Researcher: The target is a DUF2383 domain-containing protein from Cystobacterineae: MAQAGKDVETLNSFLRGEISAVETYRQAMGHIEHDVRRRTLEECLKDHEQRVEALKERIRQLDGEPAEGSGVWGVFAKVVQGGADLLGEDKAISALEEGEDKGLRDYEQNAGKVHGDLRRFVRMELLPKQKSTHKKLSHLKHTLH

The starting design is a 70-residue minibinder: SERAREIARLIRRARRAIRAAKRLLRFLYRARRDGDVGDPTPSDIAFMIRVTEKKLRDLQALLRRLERMQ

The predicted pose of the binder on its target:
């Protein structure tokens, strides 16, 4: 019971991060006009939405309550992204890529805080998918002028 | 004119962003002073402050530039 509560807290921390990413991508896409850039952002948004649902499902399986919002990290992410969006598409994409770096590091550094099948879930399902999302946006960033 | 309206819209956006950054900084300064809640950690709070302060400076510079374009 105590361990399951700690596992739920860790998964909800990941969930809040993914919800923050969804919110941030939606915000940034309102300021992106280039077709290829927008399509890449839509792919990354979908990746984050899928991880939100996967995390919610797993938290429910533990009889936990999935986080409903992105918390303080979400407010911070939206402030930073909103400022970057005002400075142009290149700045908006760079800010999203920094968020992807942070998301990847969070999974890498905190996978060991959950136990058993949950650790495999994080390391074998969430982390590889975050790496894939990060690569998509990093590639887009490197094509910027 | 259309250009003047665009500049006015950008000014309003910049002012809103500045207010949001200031509100966040007030919360973060309180959180640093009063102790943590575990997520975000004290290290996370310090990181958020550094990034938000820089963003605030950038937004204030942008606002000044936009106001000169009116």
């Amino acid at each position: 019971m105590a361990q399951a509560g700690k596992d739920v807290e860790t998964l909800n921390s990941f969930l809040r991060g993914e919800i923050s990413a969804v919110e941030t991508y939606r915000q940034a896409m309102g300021h992106i006009e280039h077709d290829v850039r927008r399509r890449t952002l839509e792919e990354c948004l979908k990746d984050h939405e899928q991880r939100v649902e996967a995390l919610k499902e797993r938290i429910r399986q533990l009889d936990g309550e999935p986080a409903e919002g992105s918390g303080v990290w979400g407010v911070f992410a939206k402030v930073v992204q909103g400022g970057a969006d005002l400075l142009g598409e290149d700045k908006a994409i760079s800010a999203l890529e920094e968020g992807e770096d942070k998301g990847l590091r969070d999974y890498e550094q905190n996978a060991g805080k959950v136990h058993g099948d949950l650790r495999r879930f994080v390391r074998m399902e969430l982390l590889p998918k975050q790496k894939s999302t990060h690569k998509k946006l990093s590639h887009l960033k490197h094509t910027l002028h | 004119s259309e250009r003047a309206r665009e500049i006015a819209r950008l000014i309003r956006r910049a002012r809103r962003a500045i207010r949001a950054a200031k509100r966040l900084l007030r919360f973060l300064y309180r959180a640093r002073r009063d102790g943590d809640v575990g997520d975000p950690t004290p290290s996370d709070i310090a990181f958020m402050i550094r990034v938000t302060e820089k963003k605030l400076r950038d937004l204030q510079a942008l606002l000044r530039r936009l106001e000169r374009m009116q």

How does it sit on the target?

Modeller: Every structure and outcome here is predicted by computation, and none is measured. The binder uses two helices and the loop between them. On helix 1, L24 lies against target F76 and V79, F27 meets target V72, and R13 touches target L86 and hydrogen-bonds to target H31. In the loop, P40 rests on target V72, while D39 forms a salt bridge with target R16 and hydrogen bonds to target S13 and W73. On helix 2, D44, F47, M48 and V51 gather around target W73 and F76, K55 and L59 meet target G83, and L62 reaches target L86.

Researcher: What is the expected effect of changing the binder by L10F and A14L?

Modeller: They are expected to make little difference, so the start remains the best design so far. Both helix 1 positions originally just graze target L86. The larger phenylalanine settles against it, while the new leucine still only brushes it. Elsewhere, binder D44 and F47 reach target K102, but D44 also nears the like-charged target D106, and binder R13 loses its hydrogen bond. The gains and losses may cancel.

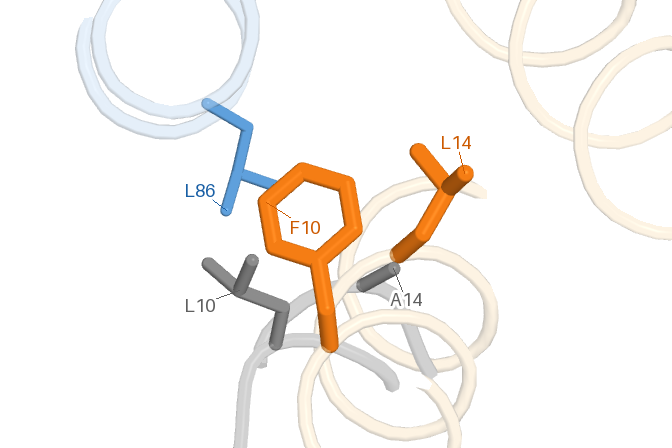
Binder changes L10F and A14L beside target L86, with old side chains in gray, new ones in orange and target residues in blue. These views use one predicted model apiece and draw its polar contacts as dashes; a bond that most other predictions lack is treated as absent in the text.

Researcher: Is L59F likely to strengthen binding?

Modeller: No, it is predicted to be neutral and is not kept. Leucine and phenylalanine at this helix 2 position both lie against target G83, so the ring finds no additional partner.

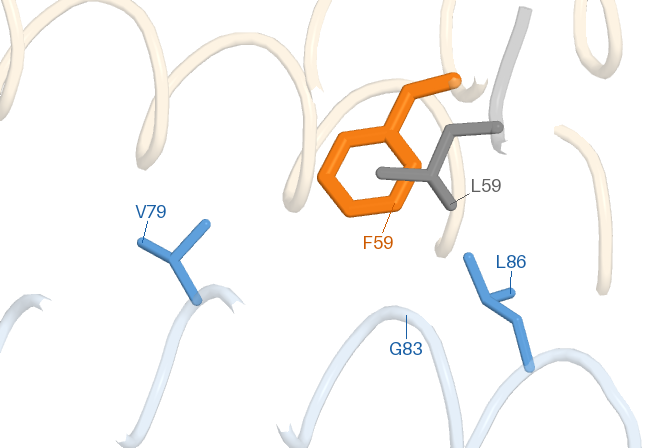
Binder change L59F with target V79, G83 and L86.

Researcher: Does R13K reduce the binder's affinity?

Modeller: No, predicted affinity stays about the same, and arginine is retained. Lysine preserves the positive charge and the contact with target L86 but drops the hydrogen bond to target H31, which suggests that bond contributes little.

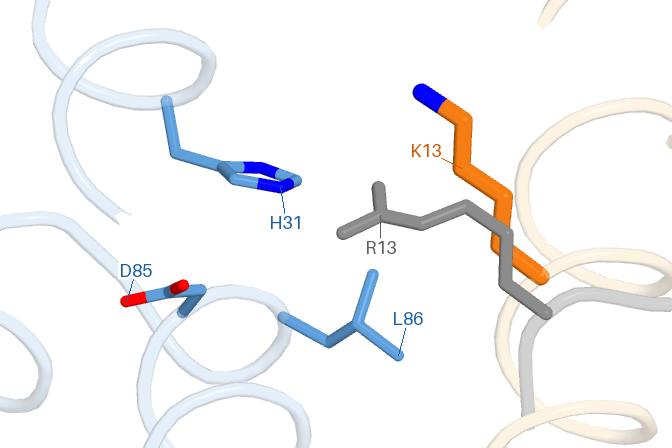
Binder change R13K with target H31, D85 and L86.

Researcher: Compared with the best design so far, does R13S with L24A improve binding?

Modeller: No, predicted binding declines. Serine loses target H31 and hardly reaches target L86. Alanine leaves target F76 and only skims target V75 and V79. Shortening both side chains probably leaves helix 1 poorly packed, though this step cannot divide the cost between them.

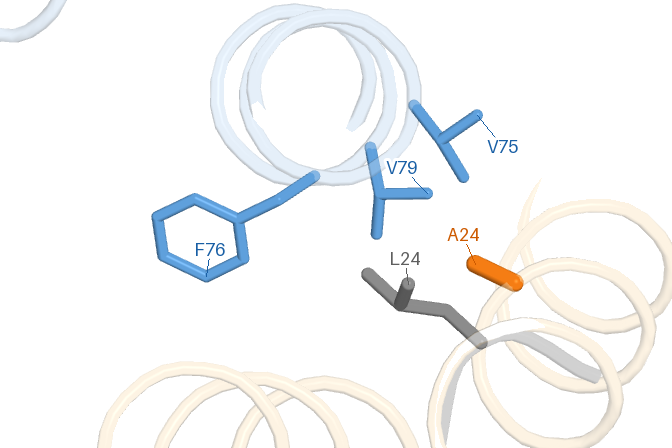
Binder change L24A with target V75, F76 and V79.

Researcher: What should I expect from L24V with L59M?

Modeller: The pair is expected to diminish binding. Valine keeps target V79 but exchanges target F76 for V75. The flexible methionine keeps target G83 and adds target L86. The new contacts apparently do not make up for losing the aromatic ring.

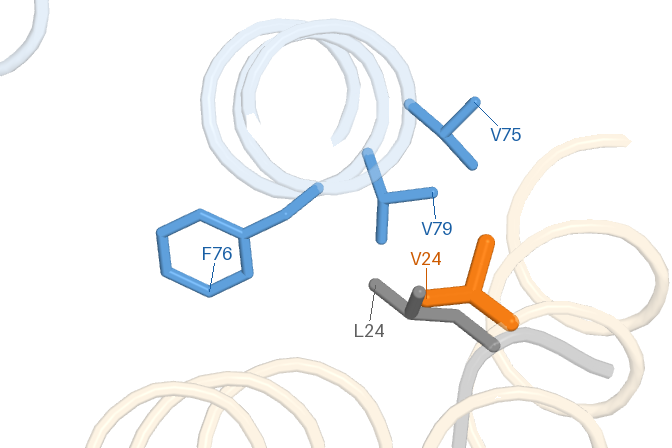
Binder change L24V with target V75, F76 and V79.

Researcher: Is L24V alone likely to strengthen binding?

Modeller: No, it is predicted to weaken it, so leucine stays. Valine touches target V79 but again falls short of target F76. Every shortened version of binder L24 loses that contact, which suggests that hydrophobic character is not enough here without leucine's reach.

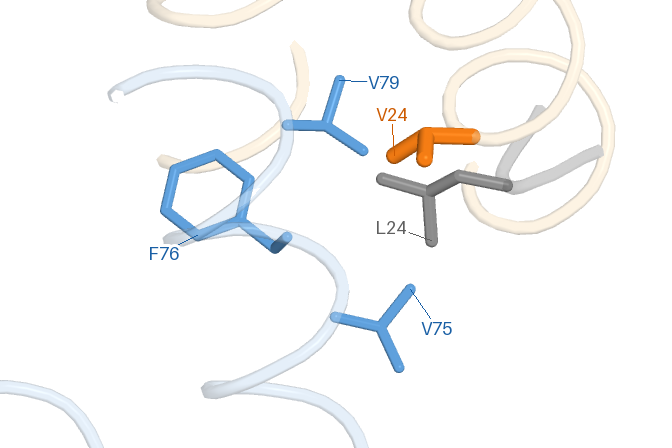
Binder change L24V, made alone, with target V75, F76 and V79.

Researcher: Do F27Y and M48L together reduce affinity?

Modeller: No, they raise the predicted affinity, and both enter the best design so far. Tyrosine on helix 1 meets target V72 as phenylalanine does, and leucine on helix 2 keeps methionine's contacts with target V72, W73 and F76. Elsewhere, salt bridges form from binder R13 to target D85 and from binder D44 to target K102, while hydrogen bonds to target H31 and W73 disappear. The less flexible leucine may seat better on this hydrophobic patch, but neither change can take the credit alone.

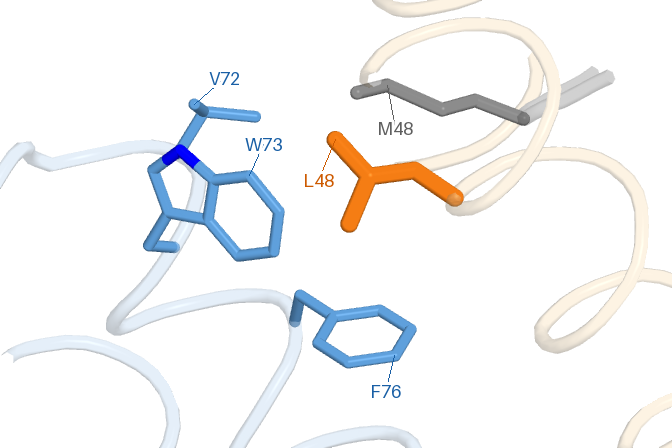
Binder change M48L with target V72, W73 and F76.

Researcher: Against that new design, does D58E improve binding?

Modeller: No, modelled binding declines. The aspartate on helix 2 lies against target L87 and forms a salt bridge with target K91. Glutamate has the same charge and one more carbon, yet holds no stable contact. Binder R13 also loses its salt bridge, and binder L24 loses target V79, so the effect seems to spread across the interface.

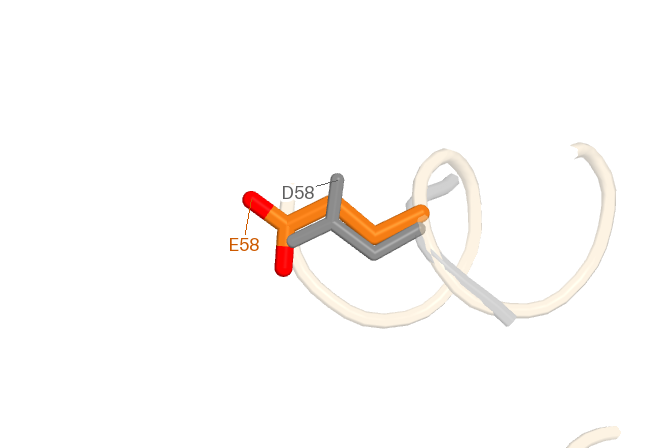
Binder change D58E, with the old binder laid onto the new pose and no target residue near enough to draw.

Researcher: What is the expected effect of T52S?

Modeller: It is expected to diminish binding. Threonine on helix 2 lightly brushes target F76, V79 and V80, whereas serine brushes only F76. Its missing methyl group may leave a small gap, although such faint contacts are thin evidence.

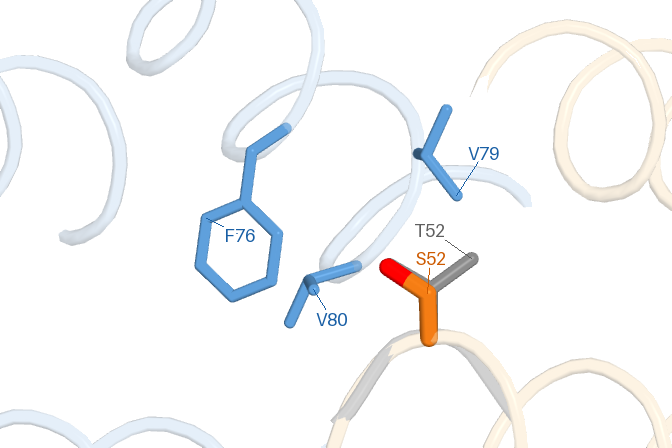
Binder change T52S with target F76, V79 and V80.

Researcher: Is R13F likely to strengthen binding?

Modeller: No, it is predicted to weaken it greatly. Phenylalanine still touches target L86 but cannot replace arginine's salt bridge to target D85, and binder V51 loses target V80. Since lysine is tolerated in the starting design, a long, positively charged side chain seems to suit this position.

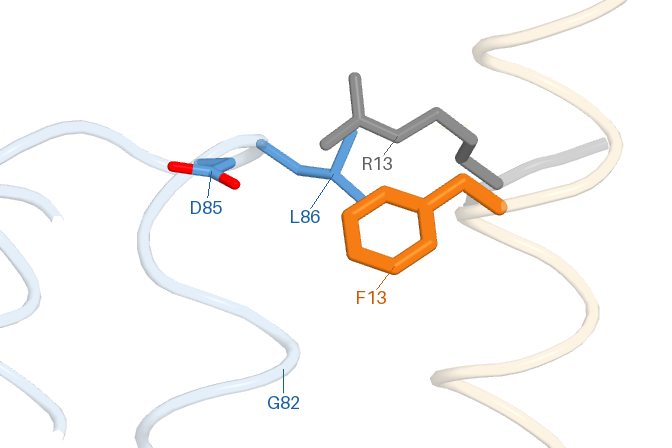
Binder change R13F with target G82, D85 and L86.

Researcher: Does R50E with L59I reduce affinity?

Modeller: Yes, predicted affinity falls sharply. Binder R50 on helix 2 pairs with target E98, despite lying near the positive target R105. Glutamate there makes no lasting contact and may be repelled by E98. Isoleucine meets target G83 where leucine, in the best design so far, meets target L87. The charge reversal is a plausible cause, but this step does not isolate it.

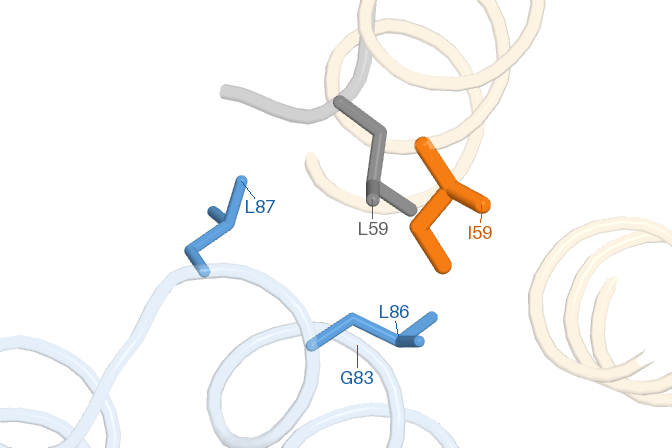
Binder change L59I with target G83, L86 and L87.

Researcher: Does the P40L version bind better than the best design so far?

Modeller: Yes, predicted binding improves, and the change is carried forward. Proline in the loop rests on target V72, while leucine reaches target W73, and binder D44 packs against target K102. The broad tryptophan ring is a good surface for leucine, and removing proline's backbone constraint may also help the loop settle.

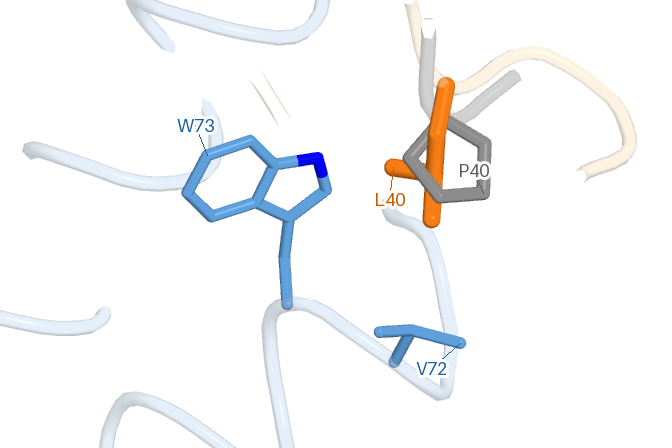
Binder change P40L with target V72 and W73.

Researcher: What effect is expected from R13I with D44F?

Modeller: They are expected to diminish binding. Isoleucine keeps target L86 but gives up the salt bridge to target D85. Phenylalanine on helix 2 keeps target W73 and K102, adds target V72 and removes a like charge near target D106, but sacrifices the salt bridge to K102. Binder L24 and Y27 also lose hydrophobic contacts. The cost could lie in either charge pair or in the loosened helix 1.

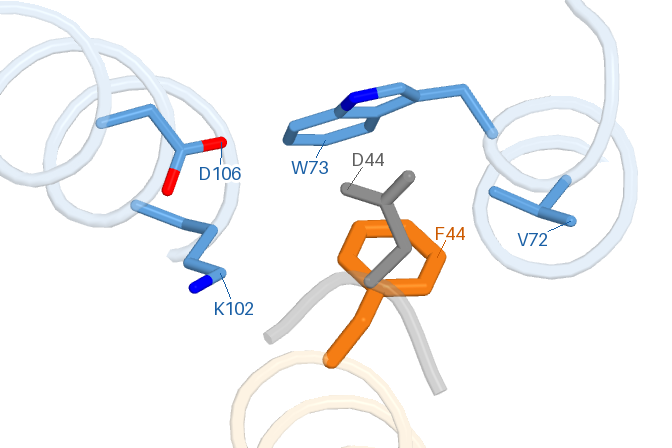
Binder change D44F with target V72, W73, K102 and D106.

Researcher: Is K55I likely to strengthen binding?

Modeller: Yes, that is the prediction, and it joins the best design so far. Lysine on helix 2 hydrogen-bonds to the backbone of target V80 and G82 and lies against target V80 and L87. Isoleucine gives up those bonds and sits on target V79 and V80. A branched hydrocarbon probably suits these valines better than a charge that must shed water to approach them. Binder S43 also gains a hydrogen bond to target D106, and binder L59 reaches target L86.

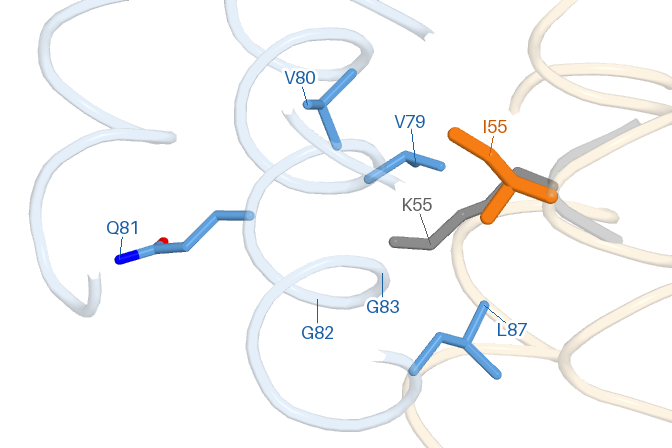
Binder change K55I with target V79, V80, Q81, G82, G83 and L87.

Researcher: Do L24E and F47I reduce affinity?

Modeller: Yes, computed affinity drops by a large margin. Glutamate keeps target V75 but loses target F76, and brings a charge to a hydrophobic surface. Binder F47 on helix 2 spans target W73, F76, E98, G99 and K102, of which isoleucine retains only E98 and K102. Both changes withdraw from the target's aromatic patch, so both may contribute.

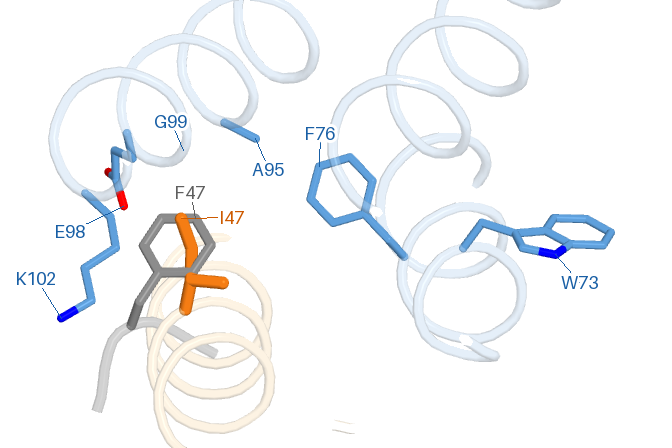
Binder change F47I with target W73, F76, A95, E98, G99 and K102.

Researcher: Compared with the best design so far, does D58Q improve binding?

Modeller: No, predicted binding is on a par, and aspartate stays. Glutamine loses the salt bridge to target K91 but lies against both that lysine and target L87. Staying in contact may matter more here than charge. The contacts do not explain why glutamine stays in place when the similarly sized glutamate, in an earlier design, does not.

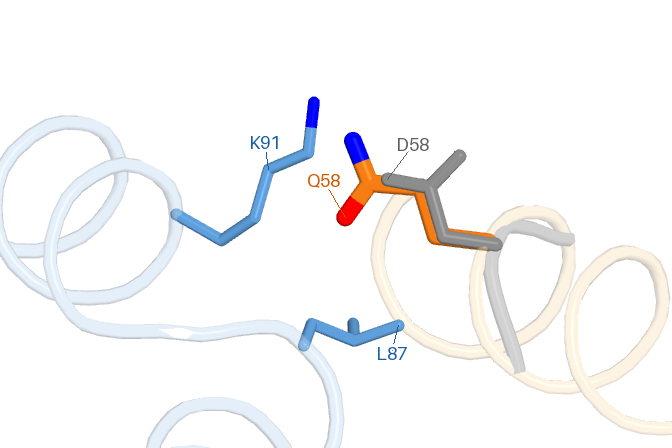
Binder change D58Q with target L87 and K91.

Researcher: What is the expected effect of Y27F with L59E?

Modeller: They are expected to have little effect, and neither is kept. Either ring at binder position 27 meets target V72, so the hydroxyl looks dispensable. Glutamate replaces leucine's packing on target L86 and L87 with glancing contacts in the same area. Binder position 59 seems tolerant, although the two changes could offset each other.

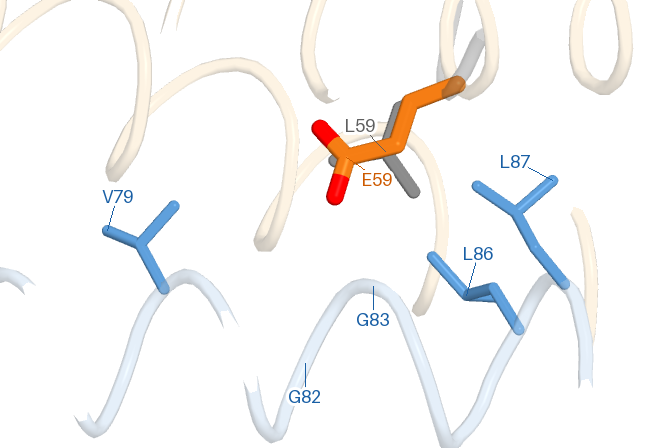
Binder change L59E with target V79, G82, G83, L86 and L87.

Researcher: Is V51K likely to strengthen binding?

Modeller: No, it is predicted to weaken it severely. Valine on helix 2 touches target F76 and E98. Lysine forms a salt bridge with E98 and meets target A95, but leaves F76, and binder S43 loses its hydrogen bond. The new charge pair apparently cannot repay the loss of hydrophobic cover on that ring.

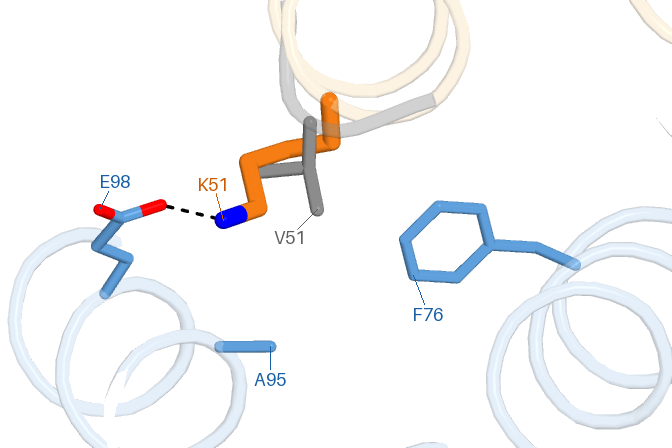
Binder change V51K with target F76, A95 and E98.

Researcher: Which design comes out best overall?

Modeller: The one carrying F27Y, P40L, M48L and K55I, which is predicted to bind far better than the start and has a confidently modelled interface. Its sequence is: SERAREIARLIRRARRAIRAAKRLLRYLYRARRDGDVGDLTPSDIAFLIRVTEKILRDLQALLRRLERMQ

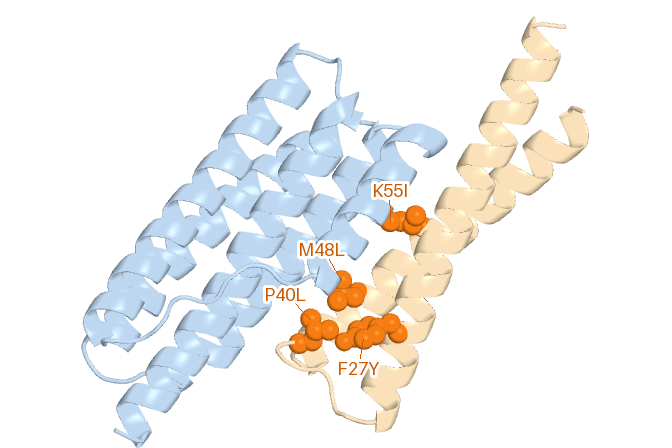
The final complex, with the target in pale blue, the binder in pale orange and side chains that differ from the start as orange spheres.

Researcher: What does this target want from a binder?

Modeller: The predictions favor hydrophobic cover over target V72, W73, F76, V79 and V80. On the binder, that means leucine's reach at 24, aromatic rings at 27 and 47, leucines at 40 and 48, valine at 51 and isoleucine at 55, with threonine preferred to serine at 52. Around that core they favor complementary charges, with binder D39 facing target R16, binder D44 facing target K102, and binder R50 and K54 facing target E98. Binder position 13 does best with arginine or lysine, although in the final model it only touches target L86. Binder position 58 accepts aspartate or glutamine, and 59 appears permissive.

The predictions argue against shortening binder L24, putting lysine at 51, phenylalanine at 13 or glutamate at 58, and, less certainly, reversing the charge at 50. Most consistently, they disfavor changes that pull a side chain away from target F76.